The target was ribosome hibernation promoting factor: MKINLSGHHVEVNDSIKEHIEEKFSKIANHFPTLIALDVIISKEHHKHQVELTTTYEGGRISATGTDEVMYPAIASAAKKLDAALKHRKGQLKANLHTKPDPTTPEIAHEKVQEMNLA

The starting binder was a nanobody, numbered here sequentially rather than by an antibody scheme: DVQLVESGGGLVQPGGSLRLSCAASGFTSSILNMSWFRQAPGKEREFIGAIVVRNGYTYYADSEKGRFTISRDNSKNTLYLQMNSLRPEDTAVYYCAAYGEDPDNPLDGIRYWGQGTLVTVSS

Predicted complex (target, then binder):
Amino acid sequence: MKINLSGHHVEVNDSIKEHIEEKFSKIANHFPTLIALDVIISKEHHKHQVELTTTYEGGRISATGTDEVMYPAIASAAKKLDAALKHRKGQLKANLHTKPDPTTPEIAHEKVQEMNLA
Amino acid sequence: DVQLVESGGGLVQPGGSLRLSCAASGFTSSILNMSWFRQAPGKEREFIGAIVVRNGYTYYADSEKGRFTISRDNSKNTLYLQMNSLRPEDTAVYYCAAYGEDPDNPLDGIRYWGQGTLVTVSS
């Protein structure tokens, strides 16, 4: 997984990049179809904001973490990204035996899902 | 378990200096950064600054006016806060915090807090 890291009013160094690569390598092991992760770290007055963006199974997934301390902000964003990816993966599995229309989140009728999942 | 023990607090006159220490022990996880906070009576806890353990990069809250300096002894996992030109409004309980990864769940962060050390600035 390729990581594109940029800073906005924050010095981004190799130590920060290595930390991000190590933390997100574990996500990549569970989601091997991820190709790239865009990471923006910014500082606004008293807080760091970390924005993450990736594409999973044709859909854009994003997450934001905020903390006064940089590394907790990164961890918050990573935890939210992992949860969002797991949630999307679960949605796709729930629709496995229905041929969903490809656009918005499919509302699988309760009856159809139960018939196909049991 | 990581434990944090602050020391060096006490009574000091305005214009004086104090150096606070925070000894960290019990590392079974990697500590990524350490930080100082303070809380004056009746106020919210206020961030002072932090240091990144790997490379020593320090940063401070925008309200910090250059009177406080954070440093760390890499060999002892001890965090320091040097406070100069102290004022009565600096009276607070000062807390050390550390942030690390849960070894069983690396995406989960753990923040550890010390019990605090009281600094009183009064004539």

The site was a largely helical face of the target. The nanobody's L32, V52 and Y99 gathered around target Y71, while its L107 lay against target I27 and D82. Salt bridges joined binder R54 to target E18 and E22, and binder E101, D108 and R111 to target K23, K79 and D67, respectively. Every structure and every effect on binding described here was computed, not measured.

The first variant carried two nanobody mutations, S to E at position 35 in CDR1 and L to Y at position 107 in CDR3. S35 had only grazed target V69, whereas L107 had rested on target I27 and D82. The pair underperformed the starting design in silico. No reliable binding pose emerged, so neither the added charge nor the larger ring could be singled out, and the starting design remained the current lead.

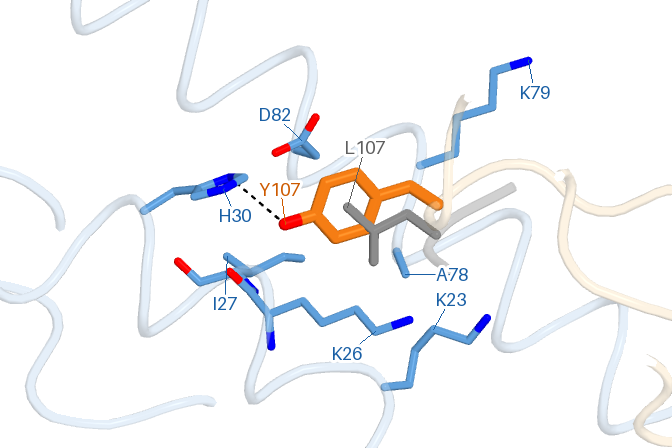
L to Y at position 107 is shown with the old side chain in gray, the new one in orange and target residues, including I27 and D82, in blue. Dashes in these pictures mark polar contacts in a single prediction; the text goes by what most predictions agree on, which may be fewer bonds.

Next came L to Y at position 32 in CDR1, where the leucine had touched target H19 and Y71. Predicted binding was weaker than for the current lead. The tyrosine's contacts were uncertain, but a rigid ring may have fitted poorly between those two target rings.

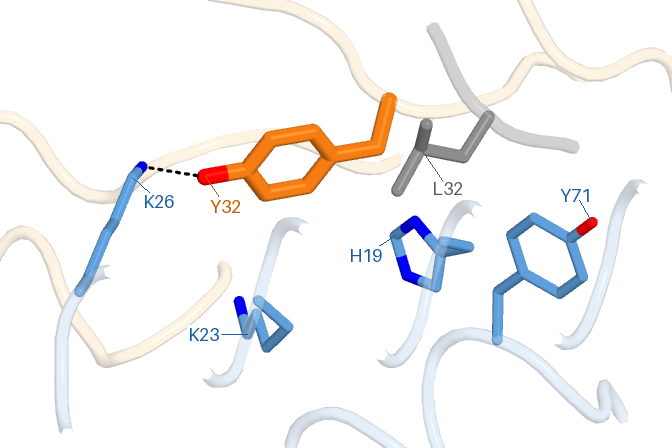
L to Y at position 32 is shown with target H19, K23, K26 and Y71.

Another variant combined L to W at position 32 with A to F at position 50 in CDR2. The leucine had met target H19 and Y71, and the alanine had just brushed target V69. Together these mutations were predicted to destabilize the complex, and they were dropped. The nanobody could not be placed with confidence; crowding by either new ring was a possible cause.

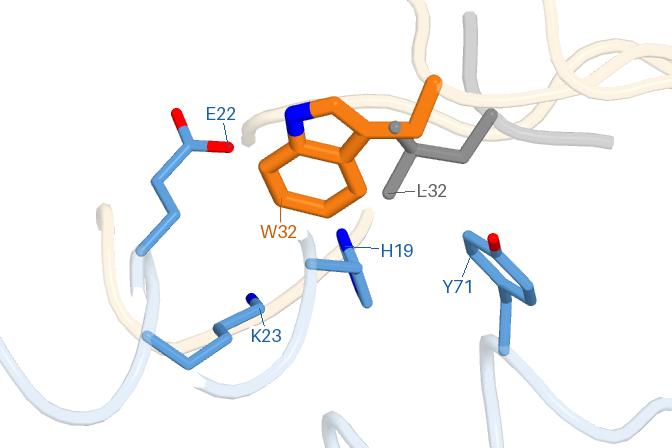
L to W at position 32 is shown with target H19, E22, K23 and Y71.

In CDR3, Y to L at position 99 was paired with E to Q at position 101. Y99 had covered target Y71, P72 and A75, and E101 had formed a salt bridge with target K23. This variant underperformed the current lead in silico. Its pose was unresolved, and the cost could have come from losing the broad aromatic surface, the charge or both.

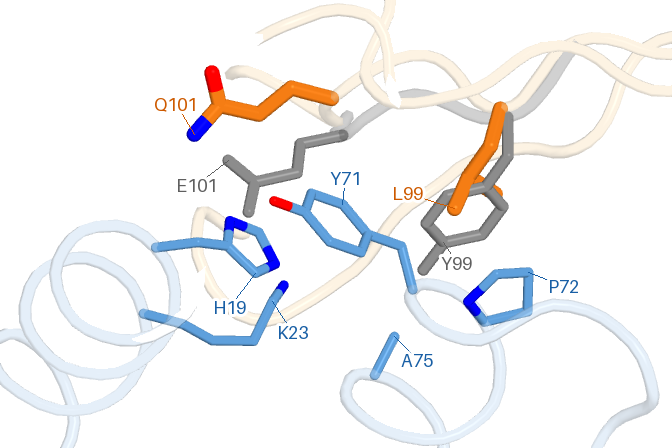
Y to L at position 99 and E to Q at position 101 are overlaid on the earlier pose, beside target K23, Y71, P72 and A75.

The mutation V to I at position 52 added one carbon to a CDR2 side chain that had leaned on target Y71. Predicted binding was much stronger, and this variant became the current lead. The isoleucine kept that contact and also reached target I16, probably filling a small hydrophobic gap. Elsewhere, binder L107 gained a backbone hydrogen bond to target K23, while binder E101 lost its salt bridge to that lysine.

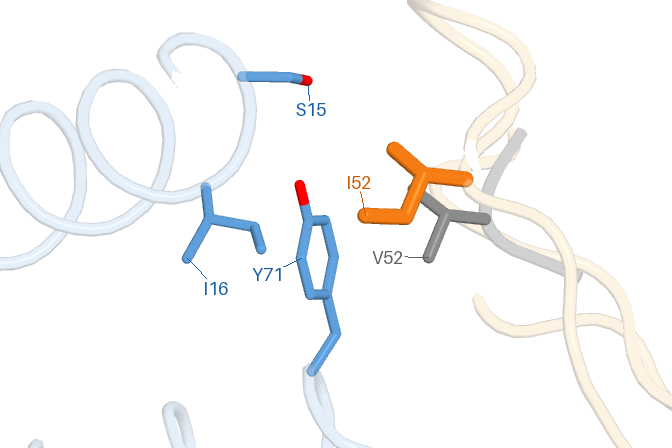
V to I at position 52 is shown with target S15, I16 and Y71.

With I52 in place, N to Y at position 55 replaced a CDR2 asparagine that had sat against target S15. The mutation was predicted to destabilize the complex severely and was discarded. No dependable pose was found, though the spot may have been too tight for a large ring.

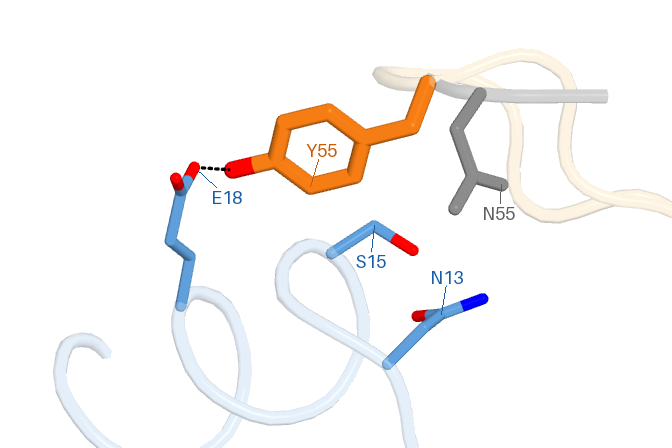
N to Y at position 55 is shown with target N13, S15 and E18.

Nearby in CDR2, Y to N at position 57 replaced a tyrosine that had lain against target E11 and hydrogen-bonded to its backbone. In silico, the variant underperformed the current lead by a wide margin. Its contacts could not be assigned, but asparagine was plausibly too short to reach that target loop.

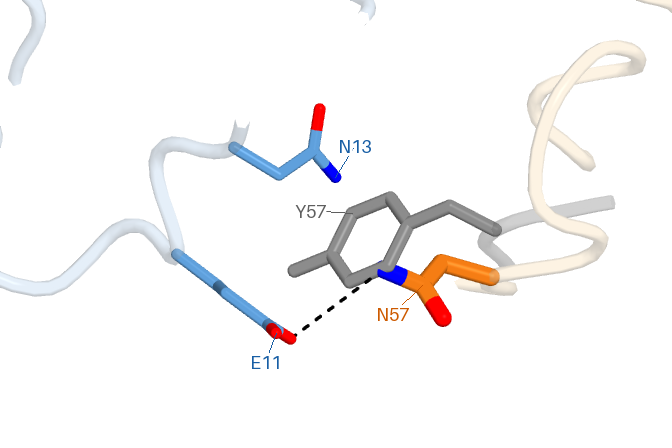
Y to N at position 57 is shown with target E11 and N13.

The mutation I to L at position 52 exchanged the side chain touching target I16 and Y71 for its isomer. Predicted binding was far weaker, so isoleucine stayed. Leucine touched the same two residues, but binder R54 lost its salt bridge to target E22, and binder L107 its backbone hydrogen bond to target K23. Moving the branch point may have altered how the whole nanobody sat.

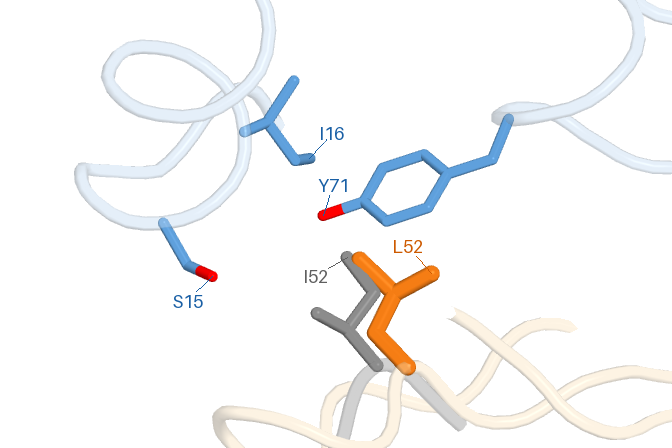
I to L at position 52 is shown with target S15, I16 and Y71.

In CDR3, R to F at position 111 replaced an arginine that had paired with target D67 and rested on target P72. This variant greatly underperformed the current lead in silico. The phenylalanine lay on target V69 and P72, and binder L32 picked up target H19, but the salt bridge was gone, as was the backbone bond from binder L107 to target K23. Nonpolar contact apparently could not make up for those polar links.

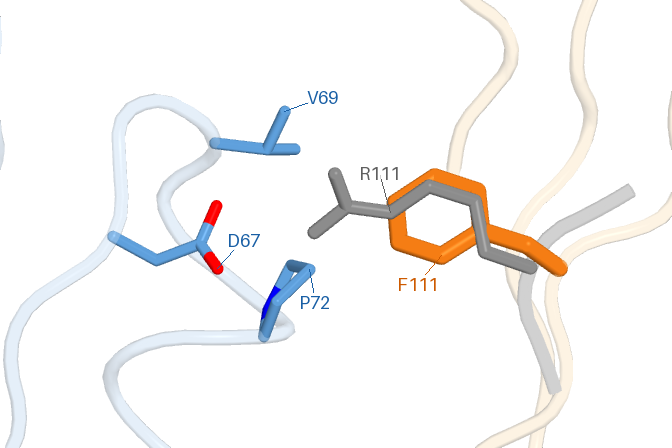
R to F at position 111 is shown with target D67, V69 and P72.

The next mutation was L to M at position 32, where the current lead's leucine had touched target Y71. It was predicted to destabilize the complex markedly and was not kept. Methionine reached target H19 as well as Y71, binder Y99 gained contact with target A75, and binder E101 regained its bridge to target K23. Binder L107, however, lost its backbone bond to that lysine. That loss may have mattered, but the contacts did not clearly explain so large a drop.

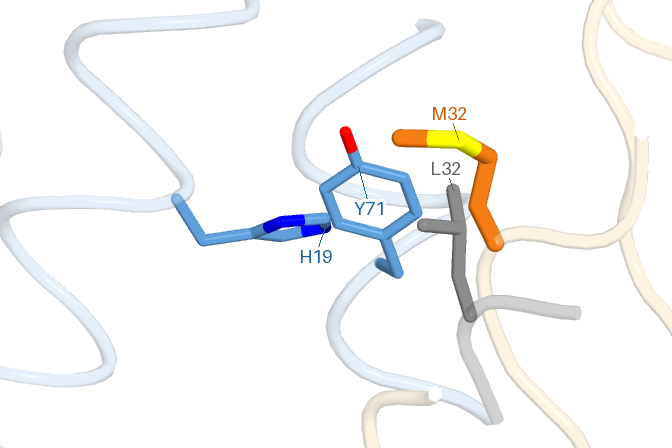
L to M at position 32 is shown with target H19 and Y71.

The mutation L to I at position 107 reshaped a residue that had touched target I27 and D82 and made the backbone bond to target K23. The variant outperformed the current lead in silico and took its place, carrying I52 and I107. Isoleucine preserved the hydrogen bond and lay against target A78 and D82. Branching closer to the backbone may have suited this patch of helical surface.

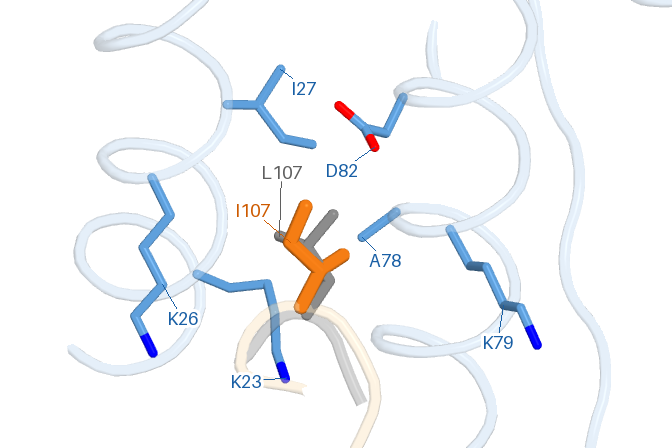
L to I at position 107 is shown with target K23, I27, A78 and D82.

Two mutations then came together, L to R at position 32 and Y to W at position 57. The leucine had contacted target Y71, and the tyrosine target E11. The pair was predicted to stabilize the complex, and both joined the current lead. Arginine lay along target H19 and Y71, while tryptophan spanned target E11 and I16. Binder E101 gained a salt bridge to target K26, although binder N55 lost a hydrogen bond to target N13 and binder Y59 lost its packing against target M70. The wider ring or the long arginine may have helped, but neither was tested alone.

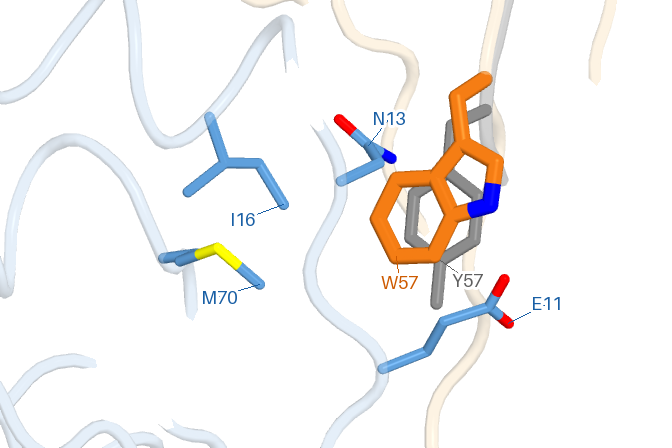
Y to W at position 57 is shown with target E11, N13, I16 and M70.

The mutation N to R at position 55 replaced an asparagine that had touched and hydrogen-bonded to target S15. Predicted binding was much weaker than for the current lead. Arginine still touched that serine and formed a salt bridge with target E18, and binder E101 gained one with target K23, but the hydrogen bond was absent. As with tyrosine here, size may have been the problem, and extra salt bridges did not compensate.

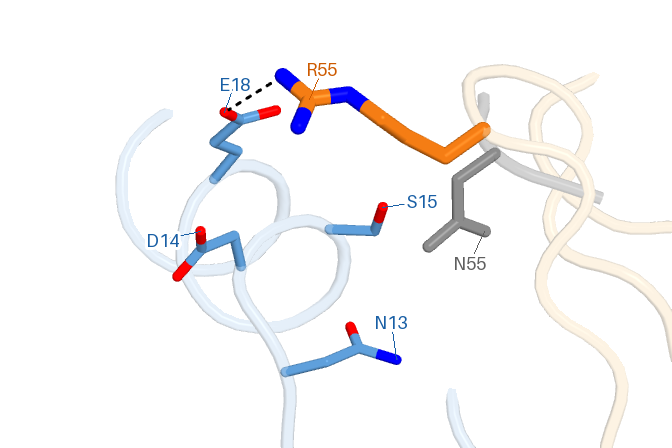
N to R at position 55 is shown with target N13, D14, S15 and E18.

A charge reversal, R to D at position 32, changed the residue lying along target H19 and Y71. The variant heavily underperformed in silico, so arginine was retained. There was no trustworthy pose to inspect. Aspartate may have been too short and polar to cover those rings, or been repelled by acidic target residues such as E22.

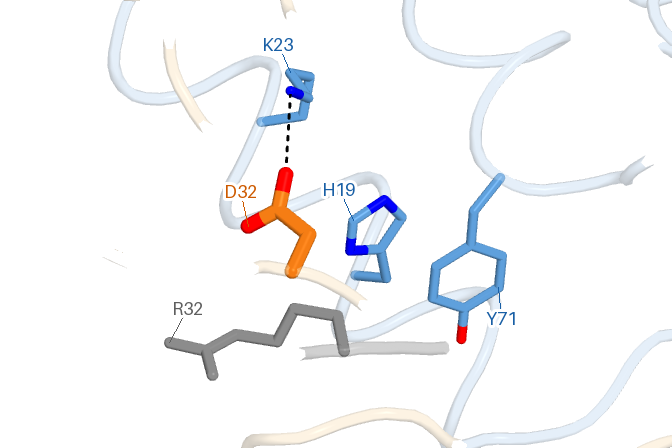
R to D at position 32 is shown with target H19, K23 and Y71.

Another variant joined N to V at position 33 in CDR1 with the reversion I to V at position 52. Both old residues had touched target Y71, and I52 had also reached target I16. The combination was predicted to destabilize the complex substantially and was set aside. Both valines met target Y71, but position 52 no longer reached target I16, and binder N55 and W57 lost their packing against target S15 and E11, respectively. The earlier results at position 52 suggested that the reversion contributed, though a cost at position 33 could not be excluded.

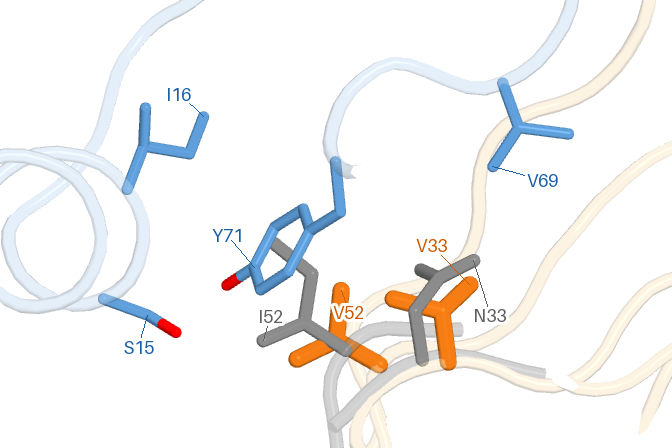
I to V at position 52 and N to V at position 33 are shown with target S15, I16, V69 and Y71.

The best design overall carried L to R at position 32, V to I at position 52, Y to W at position 57 and L to I at position 107. It far outperformed the starting nanobody in silico, and its interface was modelled with confidence.

Its sequence was: DVQLVESGGGLVQPGGSLRLSCAASGFTSSIRNMSWFRQAPGKEREFIGAIIVRNGWTYYADSEKGRFTISRDNSKNTLYLQMNSLRPEDTAVYYCAAYGEDPDNPIDGIRYWGQGTLVTVSS

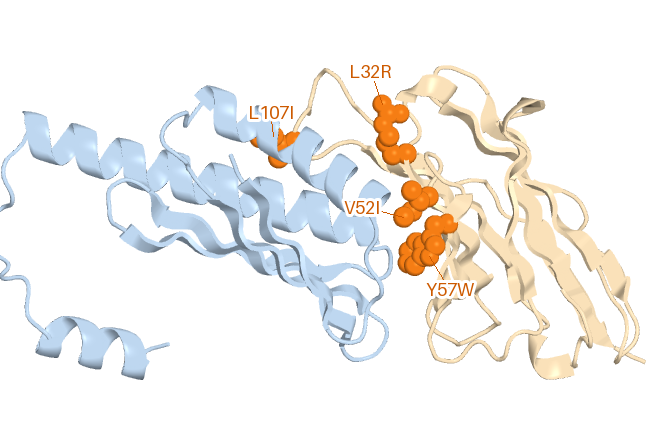
The whole final complex is shown with the target in pale blue, the binder in pale orange and the mutated side chains as orange spheres.

Taken together, the predictions favored a binder that surrounded target Y71, here with R32, N33, I52 and Y99, and extended onto target I16. Shape mattered as well as hydrophobicity: isoleucine was preferred to valine and leucine at binder position 52, and to leucine at position 107, whose backbone bond to target K23 was present in every improved design. They also favored an aromatic residue at binder position 57, a small polar asparagine at 55 beside target S15, and arginine at 111 opposite target D67. Arginine at 32 and tryptophan at 57 were shown to improve on the original residues only as a pair. Salt bridges from binder R45, R54, D62 and D108 completed the charge pattern, though those positions were never varied.

The predictions disfavored tyrosine, methionine or aspartate at binder position 32, large residues at 55, shortening 57 to asparagine, and trading the charge at 111 for a nonpolar ring. Added contacts alone were a poor guide, since several variants gained them while predicted binding weakened.